Side-chain requirements for a minibinder against a Sphingomonas acyl-CoA thioesterase

Target sequence: MPDHGPGRYVEYRHPIRVGPGAIDDLDHVNNAIYLMWMQEAVNAYWRKTAPPEQVETLAWIAHRHDVVYHRPAVLHDLIVAVVRVIGHQGCRAHFETRFERNGEDVAIVESTLVCIDRGSRQLVRIRPDLAQHFYLRDTEATTASGAMR

Starting binder sequence: SKKEELAALRKELAALTKQFFKTLDQMFAVAVANKGNPTEEAKAEMERLDQKASGLEEQIFSVIEKMRAVKAQ

Predicted starting complex, target first:
Amino acid sequence: MPDHGPGRYVEYRHPIRVGPGAIDDLDHVNNAIYLMWMQEAVNAYWRKTAPPEQVETLAWIAHRHDVVYHRPAVLHDLIVAVVRVIGHQGCRAHFETRFERNGEDVAIVESTLVCIDRGSRQLVRIRPDLAQHFYLRDTEATTASGAMR
Amino acid sequence: SKKEELAALRKELAALTKQFFKTLDQMFAVAVANKGNPTEEAKAEMERLDQKASGLEEQIFSVIEKMRAVKAQ
């Protein structure tokens, strides 16, 4: 099991104020809107965590989303989308986007995204120089390569 | 020719890519069918499919490298 799988993850917190355009006939956020918000949050995550050259040359293409709805959200709620990459292999990255309100889960989207080169549109292997942006490093002074196993 | 070689590699890449995503769909189906109570059989099938997906990824990356080499000639 590579050290850069489970463990400590780089997080990006993406604030969302629920506006009237997100509200359905039951006065709650439309379930499909969470996928739109997830896309925005994942794009912001990528721009925030990766160097500009990787942002300009690489893109993430969704293969699958799995959504669990825990609580409805309503007009004027302040929601935070908490984005992490919780694992990767080959060209695949497993994104988790948690939508939270006051520390409680509103919805959780788990996604399989694949990495492509923007120019060629070909699948790209997620090498360590890309994967390093997903995971927090150990701060121990004596461990120069704690992921060598 | 260079154009003919690249066309063949693009066709191979498309076929491998289709197989790769089909394999990912099969992994999802196993996970859904066994959610909350995975048997040893389900775990073995998931591992088999994951190895298949990884092998397809390596073949895909190899074809991409061949295409780059042909373009550089």
């Amino acid at each position: 099991m590579p050290d850069h799988g489970p463990g400590r993850y780089v997080e990006y917190r993406h604030p969302i104020r629920v506006g009237p355009g997100a509200i359905d006939d039951l006065d709650h956020v439309n379930n499909a809107i969470y996928l739109m918000w997830m896309q925005e949050a994942v794009n912001a995550y990528w721009r925030k965590t990766a160097p500009p050259e990787q942002v300009e040359t690489l893109a993430w293409i969704a293969h699958r989303h799995d959504v669990v709805y825990h609580r409805p959200a309503v007009l004027h709620d302040l929601i935070v989308a908490v984005v992490r990459v919780i694992g990767h292999q080959g060209c695949r990255a497993h994104f988790e986007t948690r939508f939270e309100r006051n520390g409680e889960d509103v919805a959780i989207v788990e996604s399989t995204l694949v990495c492509i080169d923007r120019g060629s549109r070909q699948l790209v292997r997620i090498r360590p120089d890309l994967a390093q942006h997903f995971y927090l490093r150990d701060t121990e002074a004596t461990t120069a390569s704690g992921a060598m196993r | 020719s260079k154009k003919e070689e690249l066309a063949a590699l693009r066709k191979e890449l498309a076929a491998l890519t289709k197989q790769f995503f089909k394999t990912l769909d099969q992994m999802f189906a196993v996970a859904v069918a066994n959610k909350g109570n995975p048997t040893e059989e389900a775990k073995a099938e998931m591992e088999r499919l994951d190895q298949k997906a990884s092998g397809l990824e390596e073949q895909i990356f190899s074809v991409i490298e061949k295409m780059r080499a042909v373009k550089a000639q």

The site on the thioesterase comprised strand residues, including H63, R64, Q89, R92 and V114, and two loop segments, G90–C91 and Q122–R125. The starting design, a 73-residue minibinder, laid its first helix mainly against the strands and its second mainly against the loops. All structures and binding effects described here came from computation rather than measurement. Each mutant was made from, and compared with, the best design up to that point, termed the working design. Replaced residues always belong to the binder, and their contact partners to the target.

(1) The first mutant was F20D/S54D/F61Y/I64Q. F20 had rested on target C91, R92 and L123, F61 on G90, C91, V124 and R125, and I64 on Q122, while S54 had grazed Q89 and R92. The predicted effect on binding was strongly detrimental, and no reliable pose emerged. Burying a charge at position 20 was a plausible cause, though inseparable from the other replacements.

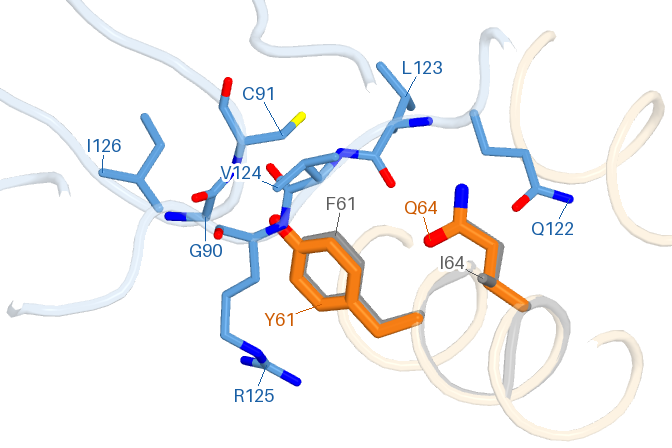
F61Y and I64Q overlaid on the earlier pose near target G90, C91 and Q122–I126, with old side chains gray, new ones orange and target residues blue. Each close-up shows one of several predicted models, with close polar atoms joined by dashes; the description keeps to bonds found in a majority of the models.

(2) In F20M/D50E/A53L/E57D, all four original residues had reached target R92, A53 only faintly. D50 and E57 had formed salt bridges to it, along with hydrogen bonds to Q89 and the C91 backbone, respectively. Set against the working design, the mutant was indistinguishable in predicted binding. M20 lost target L123, E50 merely brushed Q89 and D57 kept only the salt bridge. New packing of L53 against target R92 may have compensated.

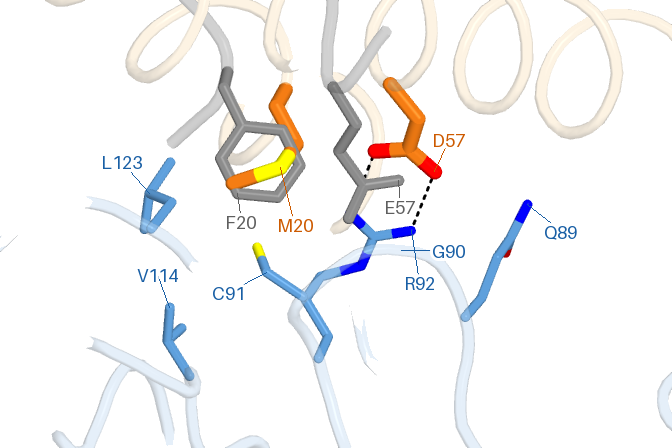
E57D and F20M beside target Q89–R92, V114 and L123.

(3) T39S altered a loop residue with no persistent target contact. It was flagged as probably leaving predicted affinity unchanged. Serine likewise found no partner, as suited a conservative change away from the interface, and the starting design was kept.

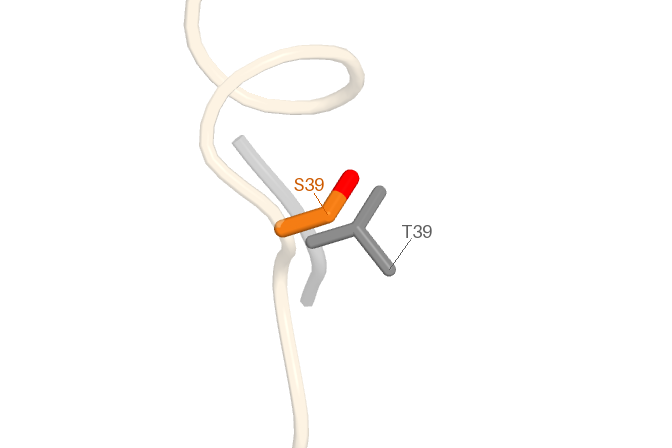
T39S, with no target residue near enough to be drawn.

(4) In F21N/A53D/E57Q/I60E, F21 had covered target H63 and V114, A53 had grazed R92, E57 had engaged G90–R92, and I60 had touched L123. The computed effect on binding was severely detrimental. The binder adopted a different pose, with Q57 against target Y12 and R13 and E60 salt-bridged to R13. Making two hydrophobic contacts polar probably helped undo the original fit.

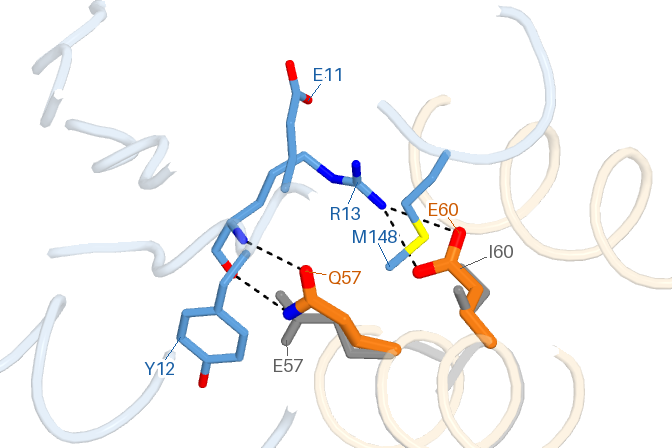
E57Q and I60E near target E11, Y12 and R13, with the old binder overlaid on the new pose.

(5) F20Q/F21Y/I60M changed residues that had together covered target H63, C91, R92, V114 and L123. Its predicted binding was far inferior to that of the working design, and it could not be placed with confidence. Polar groups at positions 20 and 21 may have been ill suited to this largely nonpolar patch.

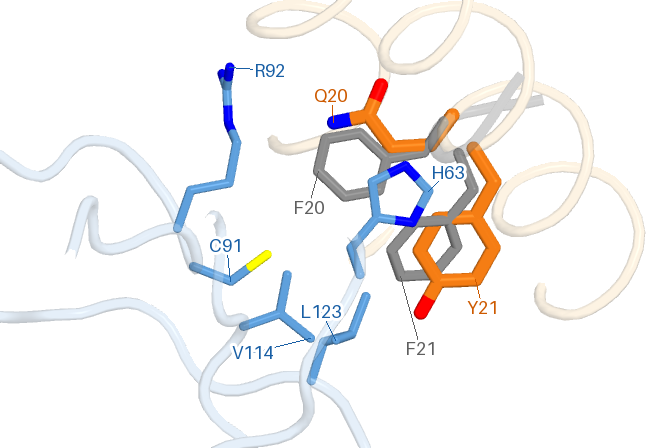
F21Y and F20Q overlaid on the earlier pose near target H63, C91, R92, V114 and L123.

(6) D50N removed the charge from a residue that had hydrogen-bonded to target Q89 and formed a salt bridge with R92. The prediction flagged an affinity gain, and the mutant became the working design. N50 hydrogen-bonded to both partners. A neutral amide presumably kept these interactions while paying less to shed its surrounding water.

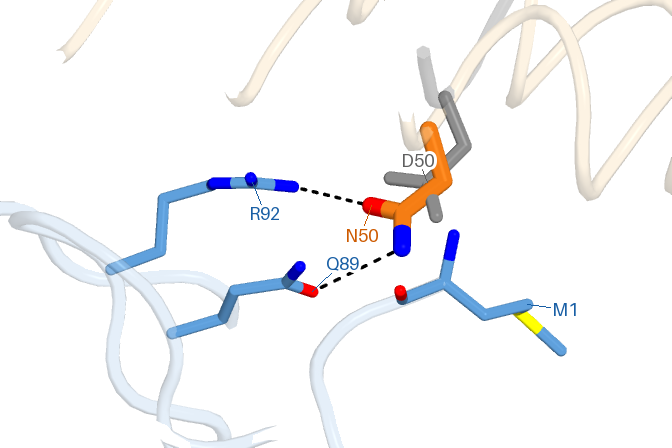
D50N beside target M1, Q89 and R92.

(7) In L13A/E57D/F61Y/R68K, E57 and F61 had shared the target's G90–C91 loop, L13 had skimmed Q122, and R68 had lacked a partner. The effect on modelled binding was highly unfavorable. D57 lost both the backbone hydrogen bond and the salt bridge, while Y61 bonded to the target C91 backbone instead. The shorter acid, tolerated in mutant 2, may here have been displaced by the tyrosine hydroxyl.

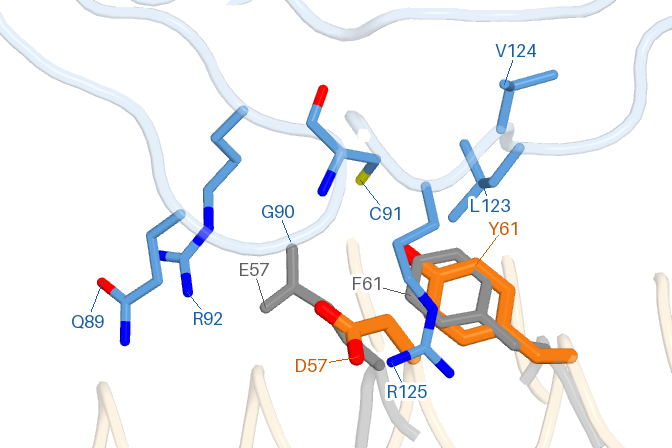
F61Y and E57D beside target Q89–R92 and L123–R125.

(8) F21M/D25E/E57L/F61A altered both helices. F21 had lain against target H63 and V114, D25 had hydrogen-bonded to H63, and E57 and F61 had covered G90 and C91. Compared with the working design, predicted binding was much poorer. No dependable pose was found, a result for which the loss of loop contacts was only one possible explanation.

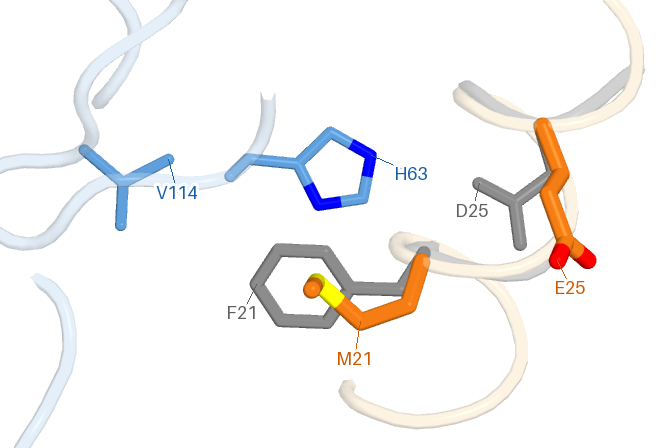
F21M and D25E overlaid on the earlier pose near target H63 and V114.

(9) E57L alone replaced the glutamate that had lain on target G90 and C91, bonded to the C91 backbone and paired with R92. It was flagged for a large predicted affinity loss, with no credible pose. Leucine offers similar bulk but neither charge nor a hydrogen-bond acceptor, so the position appeared to need a polar anchor.

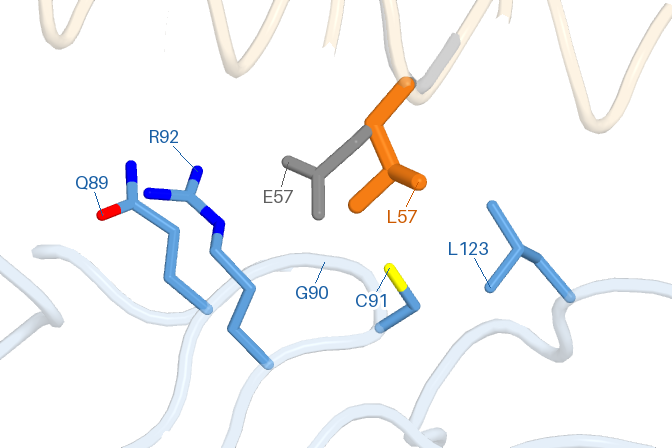
E57L overlaid on the earlier pose near target Q89–R92 and L123.

(10) In F20Y/M27R/F61L/I64V, both phenylalanines had touched target C91 among other partners, M27 had grazed R92, and I64 had met Q122. The predicted effect on binding was detrimental. Y20 retained only target L123, and L61 lay on L123 and R125, leaving G90 and C91 behind. Binder N50 also lost its bond to target R92. Looser coverage of that segment probably contributed.

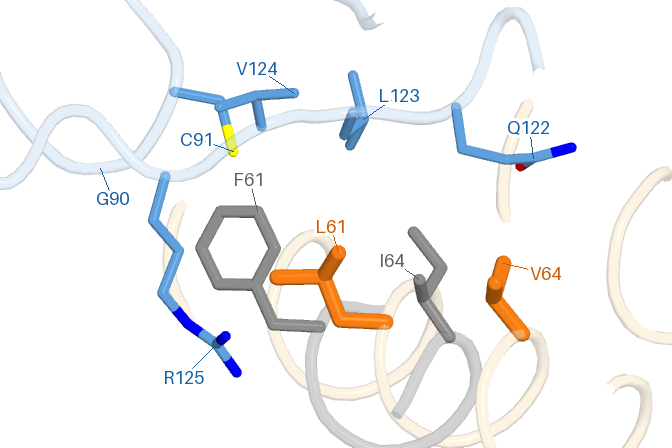
F61L and I64V beside target G90, C91 and Q122–R125.

(11) F21S/M27E/F61W/I64E changed residues that had contacted, in order, target H63 and V114, R92 (faintly), both loops, and Q122. Set against the working design, the mutant was markedly inferior in computed binding. E27 gained a salt bridge to target R92 and W61 a hydrogen bond to the L123 backbone, but S21 scarcely reached H63. The new polar contacts apparently could not make up for lost aromatic packing.

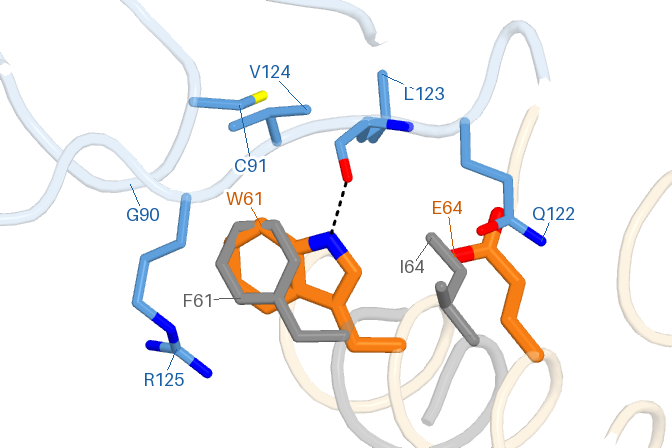
F61W and I64E beside target G90, C91 and Q122–R125.

(12) In F28W/I60L/I64Y, the original residues had rested on target R64, L123 and Q122, respectively. The prediction flagged an affinity loss. W28 added target D66, and Y64 added packing and a backbone hydrogen bond at L123, whereas L60 almost lost touch with L123. That gap, or the bulk of tryptophan, may have outweighed the gains, but the contacts did not settle the matter.

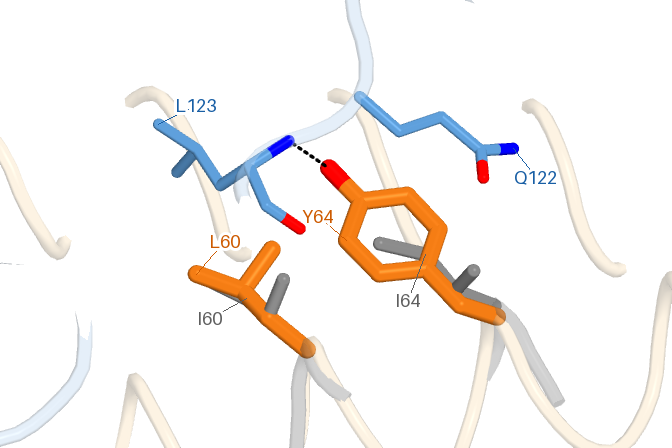
I64Y and I60L beside target Q122 and L123.

(13) F20L/E57A/F61W/I64R replaced three residues that had converged on target C91 and one that had touched Q122. The expected effect on binding was strongly detrimental, and the binder's placement became uncertain. Loss of the carboxylate at position 57 may have sufficed, as in mutant 9.

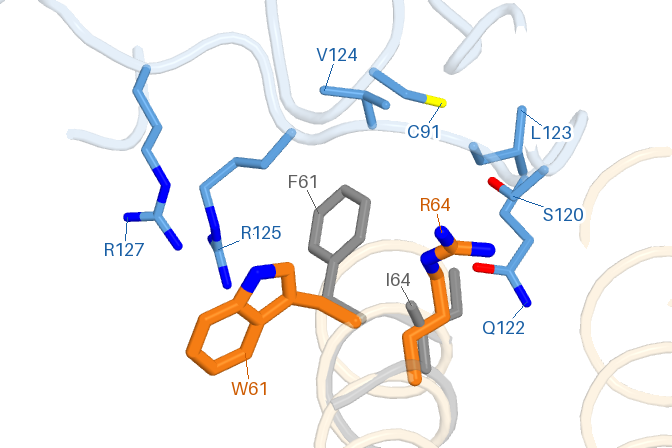
F61W and I64R overlaid on the earlier pose near target C91, Q122–R125 and R127.

(14) In F20L/M27E/F61M, F20 and F61 had each spanned the two target loops, and M27 had brushed R92. Predicted binding fell far below that of the working design, with no trustworthy pose. Since binder E57 remained, the result suggested that aliphatic side chains could not stand in for both flat rings, although M27E may also have contributed.

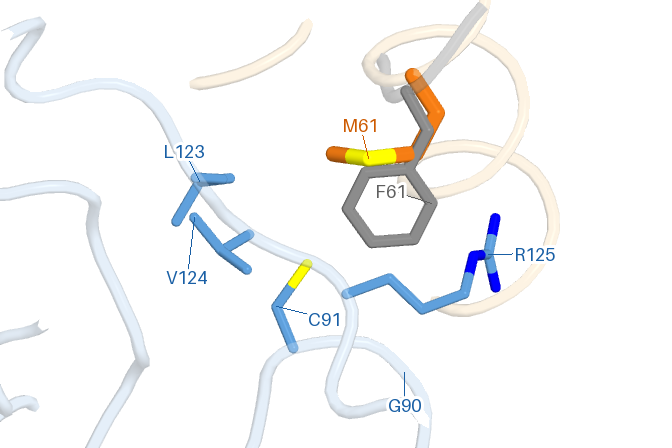
F61M beside target G90, C91 and L123–R125.

(15) A29D/K43R/M46Y/G55S changed four residues that had made no lasting contact with the target. It was flagged for a predicted affinity gain, and all four replacements entered the working design. D29 formed a salt bridge with target R64, Y46 met M148, R43 grazed R149, and S55 remained free. Binder F28 also spread onto target H65 and D66. Widening the interface around an intact core probably helped, though no replacement was tested alone.

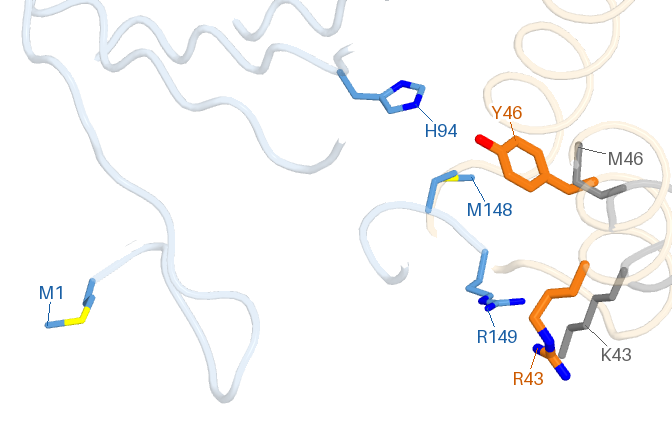
M46Y and K43R beside target M1, H94, M148 and R149.

(16) In F20Y/F21Y/K35V, F20 had contacted target C91, R92 and L123, F21 had covered H63 and V114, and K35 had paired with D66. The modelled effect on binding was sharply detrimental. Y20 kept only target L123, Y21 kept only H63, and V35 had no partner. The hydroxyls probably disturbed the seating of the rings, with the lost salt bridge a possible further cost.

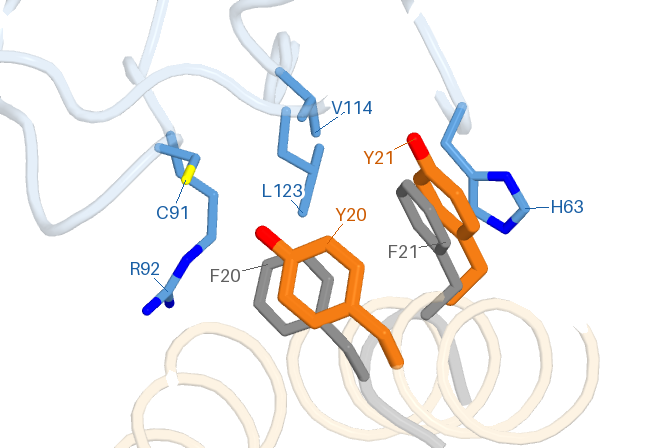
F20Y and F21Y beside target H63, C91, R92, V114 and L123.

(17) In V32M/E58A/I64Y, V32 had touched target D66, E58 had formed a salt bridge with R125, and I64 had rested on Q122. Set against the working design, the mutant was superior in predicted binding and succeeded it. M32 extended to target E110, Y64 again lay on Q122 and L123 and bonded to the L123 backbone, and binder F28 reached target H94. These additions apparently outweighed the salt bridges lost at binder positions 57 and 58. I64Y had also appeared in the unfavorable mutant 12, so it could not be credited alone.

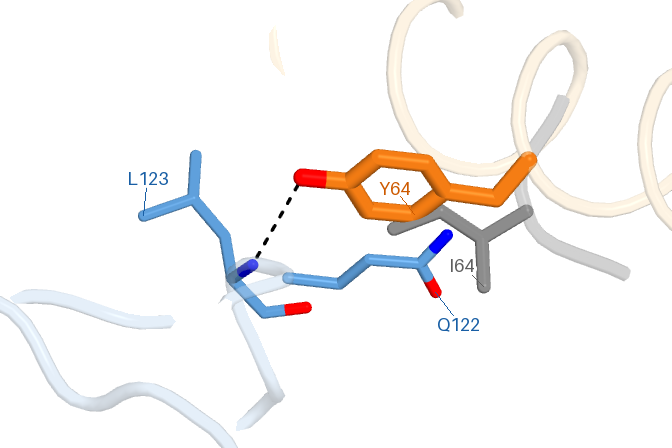
I64Y beside target Q122 and L123.

(18) In F28L/A31I/Y64N, F28 had by now covered target R64–D66, H94, E110 and S111, A31 had touched P2, and Y64 had engaged Q122 and L123. The prediction flagged a large affinity loss. L28 retained only target R64 and I31 lost P2, although N64 preserved the bond to the L123 backbone. Binder D25 also lost its bonds to target R64. The shrunken footprint at position 28 seemed the likeliest cause.

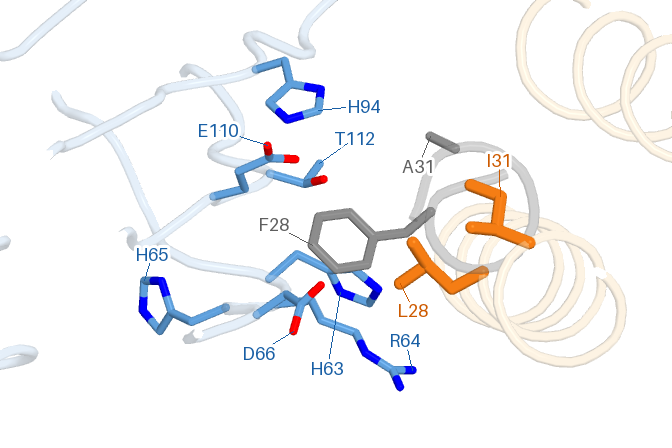
F28L and A31I beside target H63–D66, H94, E110 and T112.

(19) In L24V/K35Y/N50Y, L24 had leaned on target R92, K35 had formed a salt bridge with E110, and N50 had hydrogen-bonded to R92. The predicted effect on binding was strongly detrimental. V24 touched target R92 and T112, Y35 lay on H4, and Y50 on Q89. Exchanging two matched polar interactions for aromatic packing was probably a poor trade.

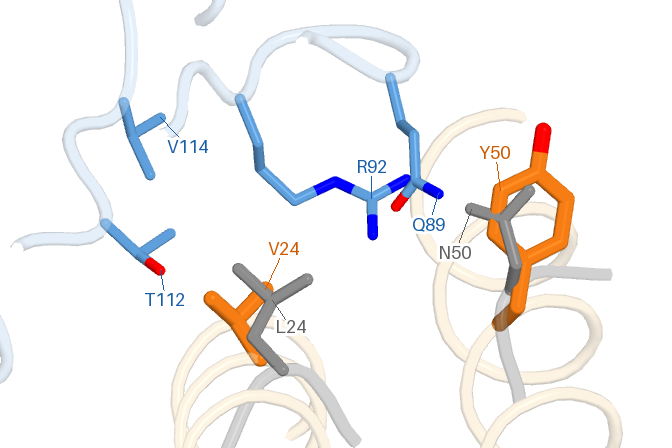
L24V and N50Y beside target Q89, R92, T112 and V114.

The best design overall was mutant 17, which carried A29D/V32M/K43R/M46Y/D50N/G55S/E58A/I64Y relative to the start. Its interface was modelled with confidence, and its predicted binding was far better than that of the starting design.

Final binder sequence: SKKEELAALRKELAALTKQFFKTLDQMFDVAMANKGNPTEEARAEYERLNQKASSLEAQIFSVYEKMRAVKAQ

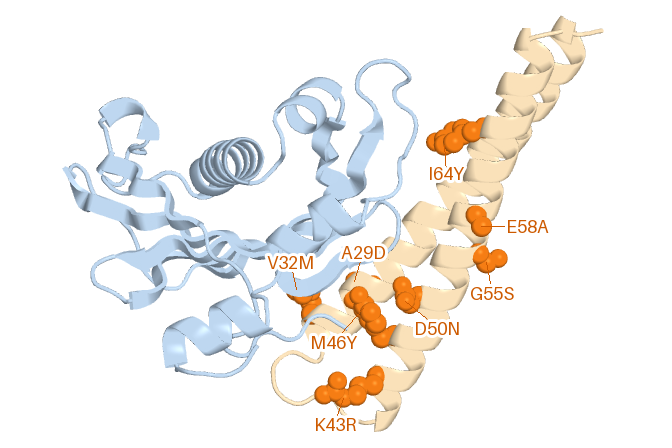
The whole final complex, with the target pale blue, the binder pale orange and side chains that differ from the start as orange spheres.

Taken together, the predictions favored a binder built around four phenylalanines: F20 on target C91 and L123, F21 on H63 and V114, F28 across the strands around R64 and H94, and F61 on L123–R125. Binder L24 and I60 supplied aliphatic packing beside them. The favored polar anchors were a glutamate at binder position 57, reaching the target C91 backbone, and a neutral amide at 50, facing target R92. These were the only preferences isolated by single replacements.

Around this core, the predictions favored a combination of acids at binder positions 25 and 29 for target R64, methionine at 32 and lysine at 35 for target E110, and tyrosines at 46 and 64 for the target's N-terminus and L123 backbone. They disfavored a nonpolar residue at 57 and combinations that shrank, enlarged or added polarity to the phenylalanines, with only the mutant containing F20M holding level. New contacts accompanied a predicted gain only when the aromatic core was left intact.